# Fitting a helical binder to a charged sheet

How can a binder grip a surface that water already suits? This site is an exposed β-sheet where small polar side chains and backbone groups lie among arginines, lysines and a few hydrophobic residues. Covering it means replacing hydrogen bonds to water with well-placed protein contacts.

The target is an Activator of Hsp90 ATPase homologue 1/2-like C-terminal domain-containing protein from Actinomycetota, and the binder is a 91-residue helical miniprotein. All structures here are computed, and every verdict on binding comes from a predicted score for the interface, not a measurement.

Target sequence: MTVGRSKDAGWMIGVSETVASPVATVWDFMLSQDGLATWLGGDVTLQPEKGAPYETADGTTGEVRGFREHDRVRLTWRPKDRAHESTIQFTVSAKGNKGDKTTLRFHQERLTGPEEREAQRVHWRGVLDTIVHKLGNRD

Starting binder: MSRRNRRKLRRIKRELRRLRRRLRRGEDPGRAFDDFIKFLMHAFAGDELVDDLEAHLYRDYSNDDEPFAGIRLSDLDEIERIFEEEFRRHR

Structure prediction before any mutation:
């Protein structure tokens, strides 16, 4: 048993937070121009079909690997300054009896080591905190 | 392993037992497993260890189009061992 890594040497991280907004509101924000600019990059729209390519204004590239409305978006992801691609996903899920809260989760797979893993955790935590802040200020 | 982590793991194991029963009854594996994932998301939002374990589940047991549709009872045994190992290691 190798401490700190999976058997196939793949590394992964996740971050999540609950926000006081309905799932449709959070989903619409995540796919809005402002939302996409926050977590993925500017001047992009995602096609819902598996295999559809995307490229952002700042050179991030990838493909859609999964897309389920009001649930999840899964992408391959390679920013221009990265040596290799990884896989990212966000997931939204309605929380509570009244449908007025959402848990929003990011995760990333296929990282190459513990240093990259921790750097990406910091990155996605910052992205998530920014999104939560923006959602709290939109009403 | 800390007392807090033992309690979290006990909750997760209880939900895995419920998931096993649903699969034995012939319920749709994808839907049943999605319910388990949503339990983790809601019960442990912000929990770094559980967030990392959820990423592991997607990497190893999900496909892109029909997440978790191929989940088998033997996979649940392995998932339980993964959770046990990571909870023990994380501290």
């Amino acid at each position: 048993m190798t401490v700190g890594r999976s058997k196939d040497a793949g590394w992964m991280i996740g971050v999540s937070e609950t926000v006081a907004s309905p799932v449709a509101t959070v989903w619409d924000f995540m796919l809005s121009q402002d939302g996409l600019a926050t977590w993925l990059g500017g001047d992009v729209t995602l096609q819902p079909e598996k295999g559809a390519p995307y490229e952002t204004a700042d050179g991030t590239t990838g493909e859609v690997r999964g897309f389920r409305e009001h649930d999840r978006v899964r992408l391959t992801w390679r920013p221009k300054d990265r040596a290799h691609e990884s896989t990212i996903q966000f997931t939204v899920s309605a929380k509570g009896n009244k449908g007025d809260k959402t848990t929003l989760r990011f995760h990333q797979e296929r990282l190459t080591g513990p240093e990259e893993r921790e750097a990406q955790r910091v990155h996605w935590r910052g992205v998530l905190d920014t999104i939560v802040h923006k959602l709290g200020n939109r009403d | 392993m800390s007392r807090r982590n033992r309690r979290k793991l006990r909750r997760i194991k209880r939900e895995l037992r419920r998931l096993r029963r649903r699969l034995r009854r012939g319920e749709d594996p994808g839907r049943a497993f999605d319910d388990f994932i949503k339990f983790l998301m809601h019960a442990f939002a912000g929990d770094e260890l559980v967030d990392d374990l959820e990423a592991h589940l997607y990497r190893d047991y999900s496909n892109d189009d029909e997440p978790f549709a191929g989940i088998r009872l033997s996979d649940l045994d392995e998932i339980e061992r993964i959770f046990e190992e990571e909870f023990r290691r994380h501290r």

Each mutant is compared with its parent, the best design so far. Substitutions always belong to the binder and carry forward only where stated.

## Helix 2 against the sheet

What does H42N do, given that the histidine hydrogen-bonds to target S93, T103 and the A94 backbone? It is predicted to boost binding, and this mutant becomes the parent. Asparagine keeps those bonds and the contact with target K95, so its smaller amide may serve the same polar network with an easier fit.

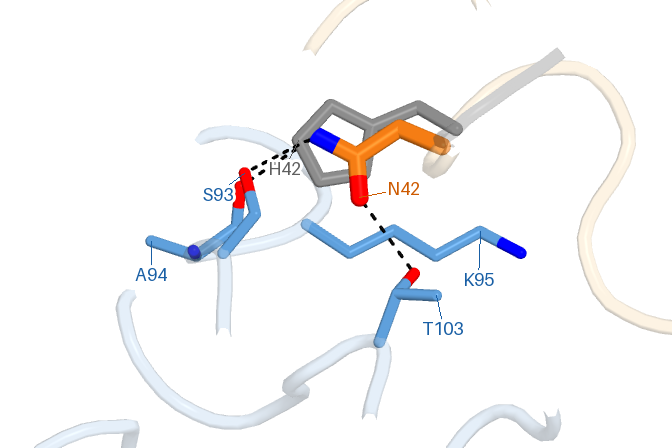
H42N, with the old side chain gray, the new one orange, and target S93, A94, K95 and T103 blue. The close-ups each come from a single predicted structure, whose polar contacts are dashed; the text goes by what most predictions agree on, which may be fewer bonds.

How does M41F fare, where methionine lies across target T91, V92, S93, T103 and R105? The mutant is expected to be a weaker binder. Phenylalanine loses target T91 and V92, perhaps because a rigid ring follows the sheet less closely than a flexible chain.

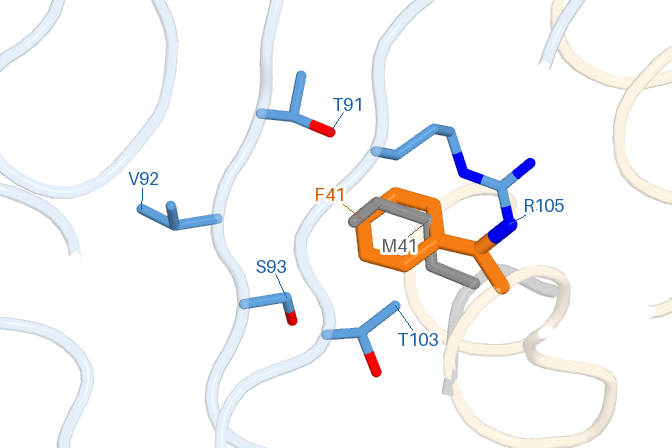
M41F beside target T91, V92, S93, T103 and R105.

## The shared face of helices 2 and 3

Binder L53 touches target V3, E54 pairs with target R105, A55 meets target M12 and H107, and R59 pairs with target D8. What follows from L53I+E54I+A55Y+R59K? The result is a large predicted loss, with no reliable placement of the binder. Tyrosine may crowd the space alanine occupies, though its effect is not isolated.

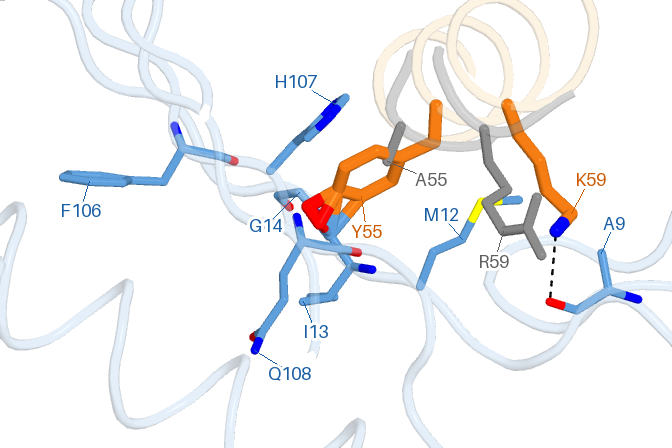
A55Y and R59K near target A9, M12, I13, G14 and H107.

What about N42D+L53D, which puts acids at the contacts with target S93 and T103 and with target V3? Affinity is expected to fall sharply, and no trustworthy bound arrangement emerges. Burying either new charge could be costly.

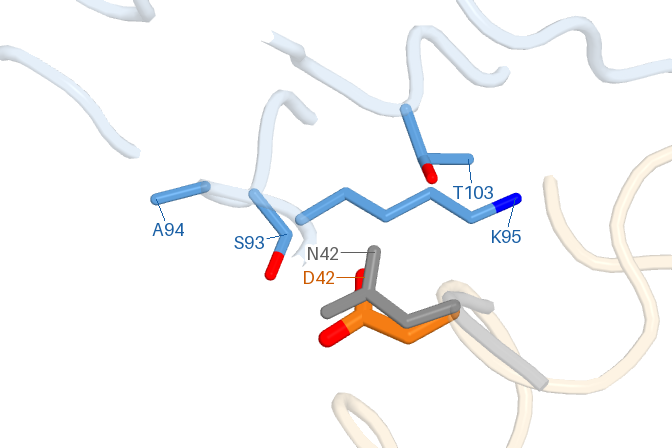
N42D, overlaid on the parent's pose, with target S93, A94, K95 and T103.

How does E54I alone compare, replacing a salt bridge to target R105? The score is essentially unchanged, and the parent stays. Isoleucine still rests against that arginine, while binder D51 gains a salt bridge to it, which may compensate.

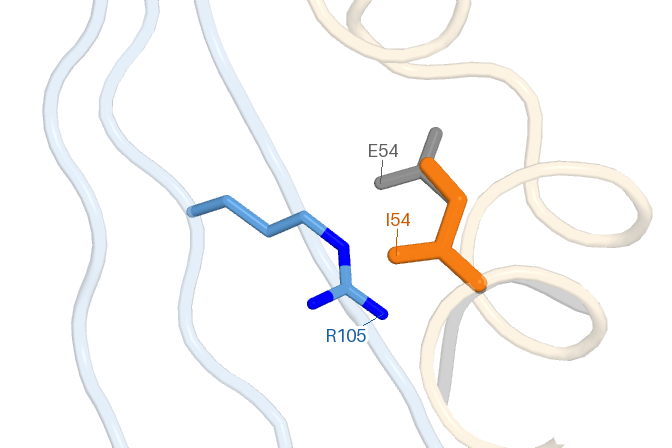
E54I beside target R105.

Binder N42 bonds to target S93 and T103, while A45 only grazes the area around target S16. What does N42W+A45V bring? It is predicted to diminish binding greatly. Valine contacts target S16, E17 and T103, but tryptophan retains only target K95. The lost hydrogen bonds plausibly outweigh the added packing.

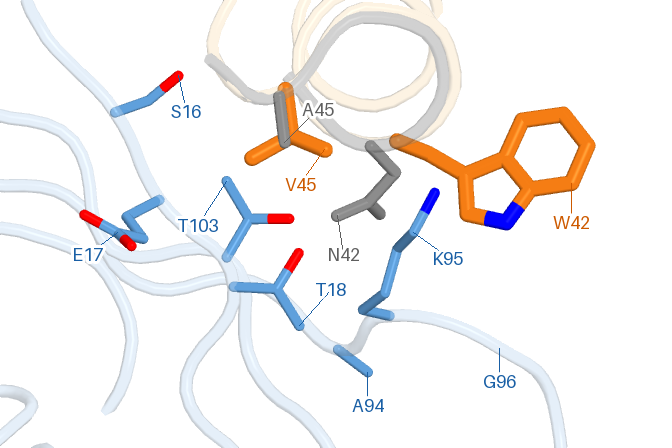
N42W+A45V with target S16, E17, T18, K95 and T103.

What happens with K38E+E86D, where the lysine pairs with target D71 and the glutamate touches target T2 and V3? This mutant is inferior by the score. The binder shifts, and neither new residue holds a firm contact. Repulsion from target D71 and the shorter reach of aspartate could both contribute.

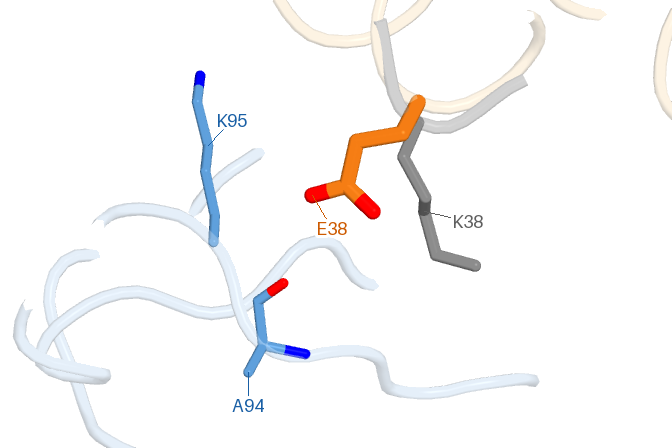
K38E near target A94 and K95, with the old binder overlaid on the new pose.

How does N42D+A55E perform, changing the amide at target S93 and T103 and the methyl at target M12 and H107? A much weaker binder is expected, and its position on the target is uncertain. Either spot may tolerate a carboxylate poorly, even on a surface rich in arginine.

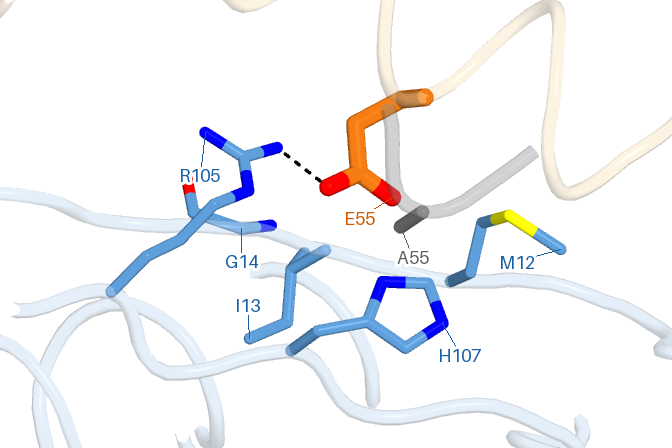
A55E with target M12, I13, G14, R105 and H107.

## Helix 3 and the target's N-terminal segment

Binder G46 bonds through its backbone to target S16, H56 touches target M1, Y58 rests on target Q89 and H107, and R89 skims the target's N-terminus. What comes of G46D+H56W+Y58S+R89Y? The predicted loss is large. Tryptophan reaches target S6 and M12, but aspartate sits near the like-charged target E17, serine gives up the ring's packing, and the new tyrosine finds no lasting partner. Repulsion and lost packing are both plausible causes.

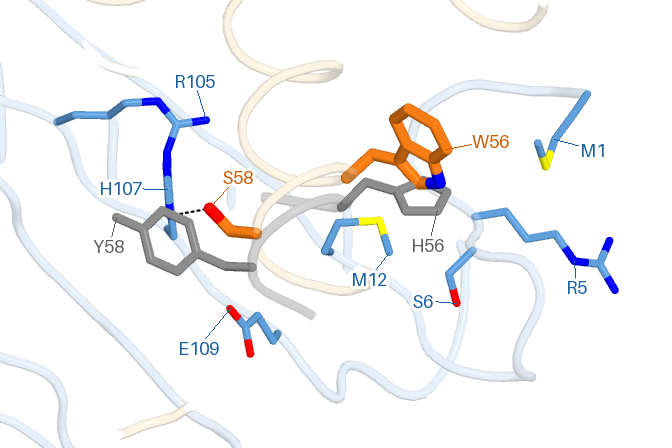
Y58S and H56W with target M1, S6, M12, R105, H107 and E109.

What does A55S change, adding a hydroxyl where alanine meets target M12 and H107? Predicted binding stays about level, so the parent is retained. Serine hydrogen-bonds to target R105, H107 and the I13 and G14 backbone. These bonds may only repay the cost of removing water, and some contacts elsewhere disappear.

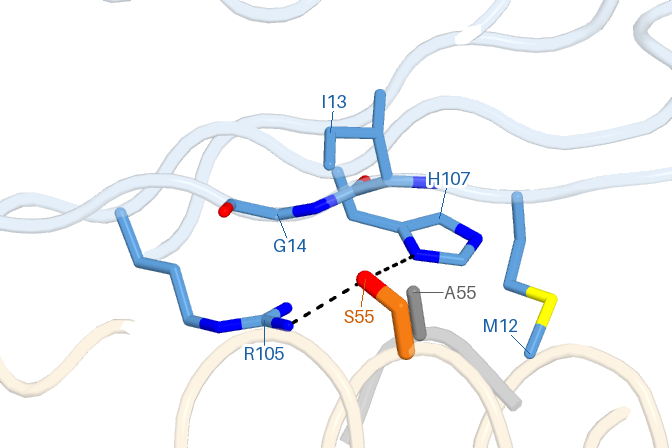
A55S among target M12, I13, G14, R105 and H107.

Binder H56 touches target M1, and R91 has no stable partner. Where does H56Q+R91P land? It is expected to enhance affinity, and both substitutions join H42N in the parent. Glutamine lies against target M12, proline makes no lasting contact, and binder Y61 and D75 engage target R5. A better fit to the target's N-terminal segment may be responsible, but neither substitution is tested alone.

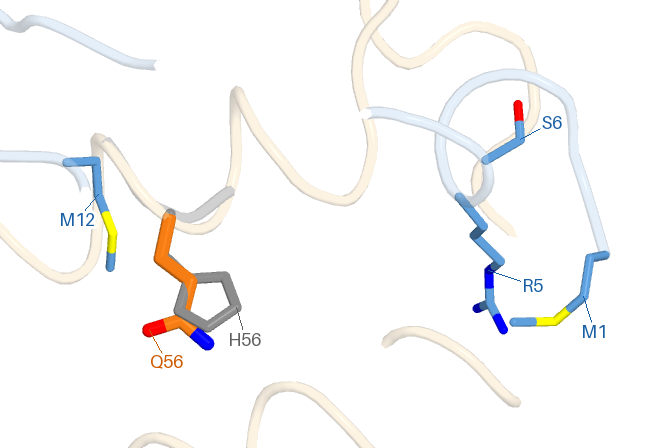
H56Q with target M1, R5, S6 and M12.

## Helix 4 and the wider contact surface

How does I82F fare at a position with no persistent target contact? It makes no appreciable difference to the score and is set aside. Phenylalanine likewise finds no steady partner.

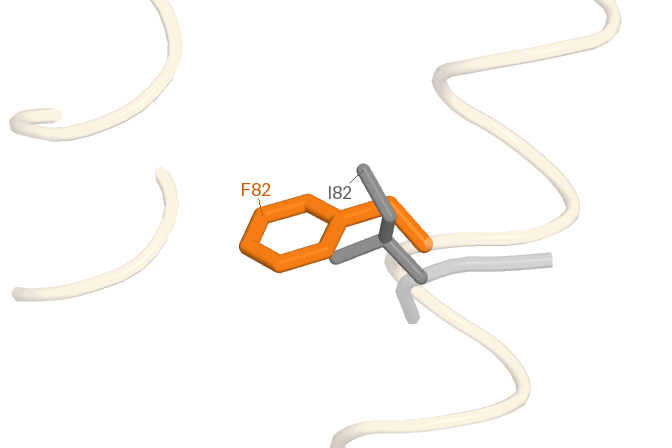
I82F, with no target residue close enough to draw.

What results from A55S+R59V, where alanine meets target M12 and H107 and arginine now contacts target A9 and the G10 backbone? The pair is expected to reduce affinity greatly. Serine bonds to the target backbone and valine touches target G4 and M12, but the binder shifts, and its K38 and M41 lose contact with target S93. Since A55S is neutral in the earlier parent, losing the arginine may be what unsettles this mutant.

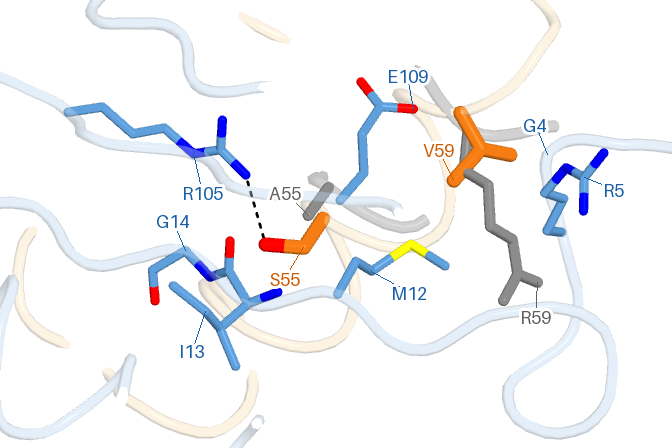
A55S+R59V with target G4, M12, I13, G14 and R105.

Binder D34 and E48 pair with target R72 and R121 respectively, M41 covers the sheet around target T91, and Y61 touches target R5. How does D34G+M41E+E48Q+Y61F compare? It is far inferior by the score. Both salt bridges and the ring's contact vanish, although glutamate bonds to target T91 and S93 and glutamine to the target G14 backbone. These bonds probably cannot replace the lost charge pairing and nonpolar cover.

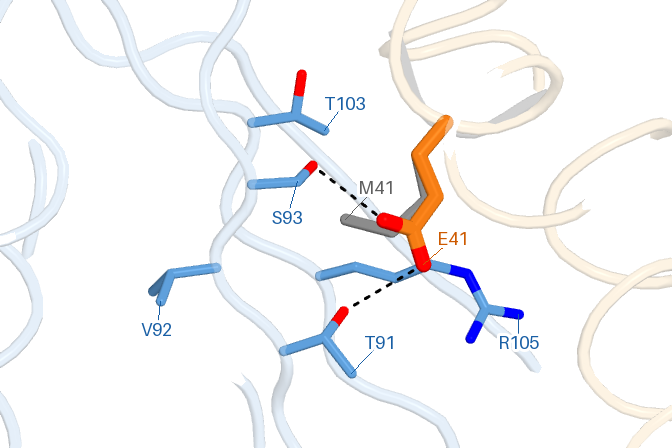
M41E with target T91, V92, S93, T103 and R105.

What does K38Q+M41Y+A55Y+R72V do, when binder K38 pairs with target D71, M41 and A55 lie on the sheet, and binder R72 sits near the like-charged target R5? Binding is predicted to diminish steeply, and the complex cannot be modelled with confidence. Two bulky rings may obstruct the sheet contact, but there are no dependable contacts to confirm this.

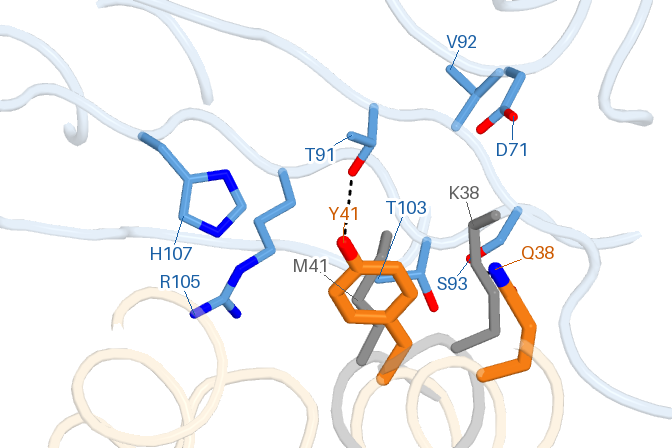
M41Y and K38Q with target D71, T91, S93, T103 and R105.

Binder E54 pairs with target R105, A55 meets target M12 and H107, R59 contacts target A9 and G10, and I82 lacks a partner. What follows from E54I+A55S+R59V+I82F? This mutant is expected to be a stronger binder and becomes the parent. Isoleucine rests on target R105, serine bonds to target I13, G14, R105 and H107, valine meets target M12 and E109, and phenylalanine now reaches target M1 and V3. Adding E54I+I82F thus reverses the predicted loss from A55S+R59V, perhaps because extra nonpolar packing steadies the arrangement.

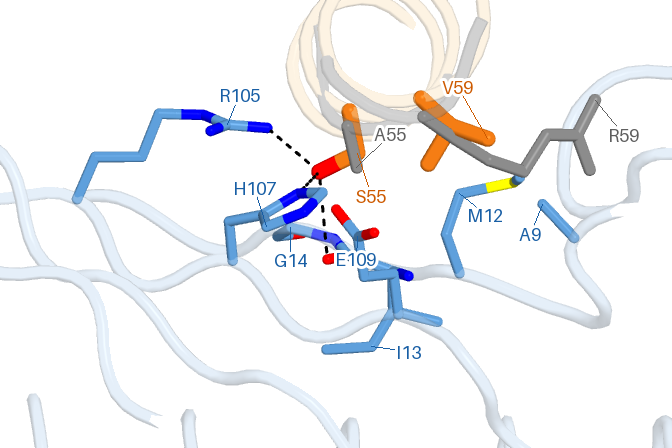
A55S and R59V with target A9, M12, I13, G14, R105, H107 and E109.

## The whole interface

The best design carries H42N+E54I+A55S+H56Q+R59V+I82F+R91P. It is far superior to the start by the score, and its interface is modelled with confidence.

Final binder: MSRRNRRKLRRIKRELRRLRRRLRRGEDPGRAFDDFIKFLMNAFAGDELVDDLISQLYVDYSNDDEPFAGIRLSDLDEIERFFEEEFRRHP

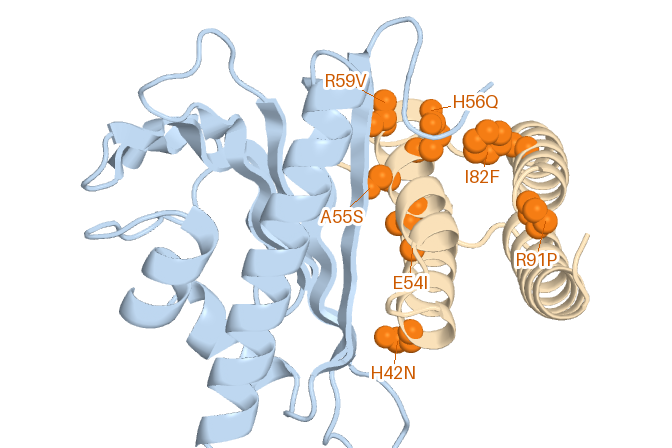
The final complex, with the target pale blue, the binder pale orange and side chains that differ from the start as orange spheres.

On binder helix 2, the predictions favor a positive residue at 38 facing target D71, flexible methionine at 41, and a compact neutral amide at 42 for target S93 and T103. Binder acids at 48, 51 and 52 pair with target R121, R105 and R117, and those at 64 and 65 with target R65, R74 and K50, though none is tested alone.

Around target M12, the predictions favor a small residue at binder 55 and glutamine at 56, the latter tested only alongside P91. Nonpolar binder residues at 54, 59 and 82 are favored as a set with S55. Mutants with rings at binder 41 or 55, tryptophan at 42, or acids at 38, 41, 42 or 55 are all disfavored, although most of that evidence comes from combined substitutions.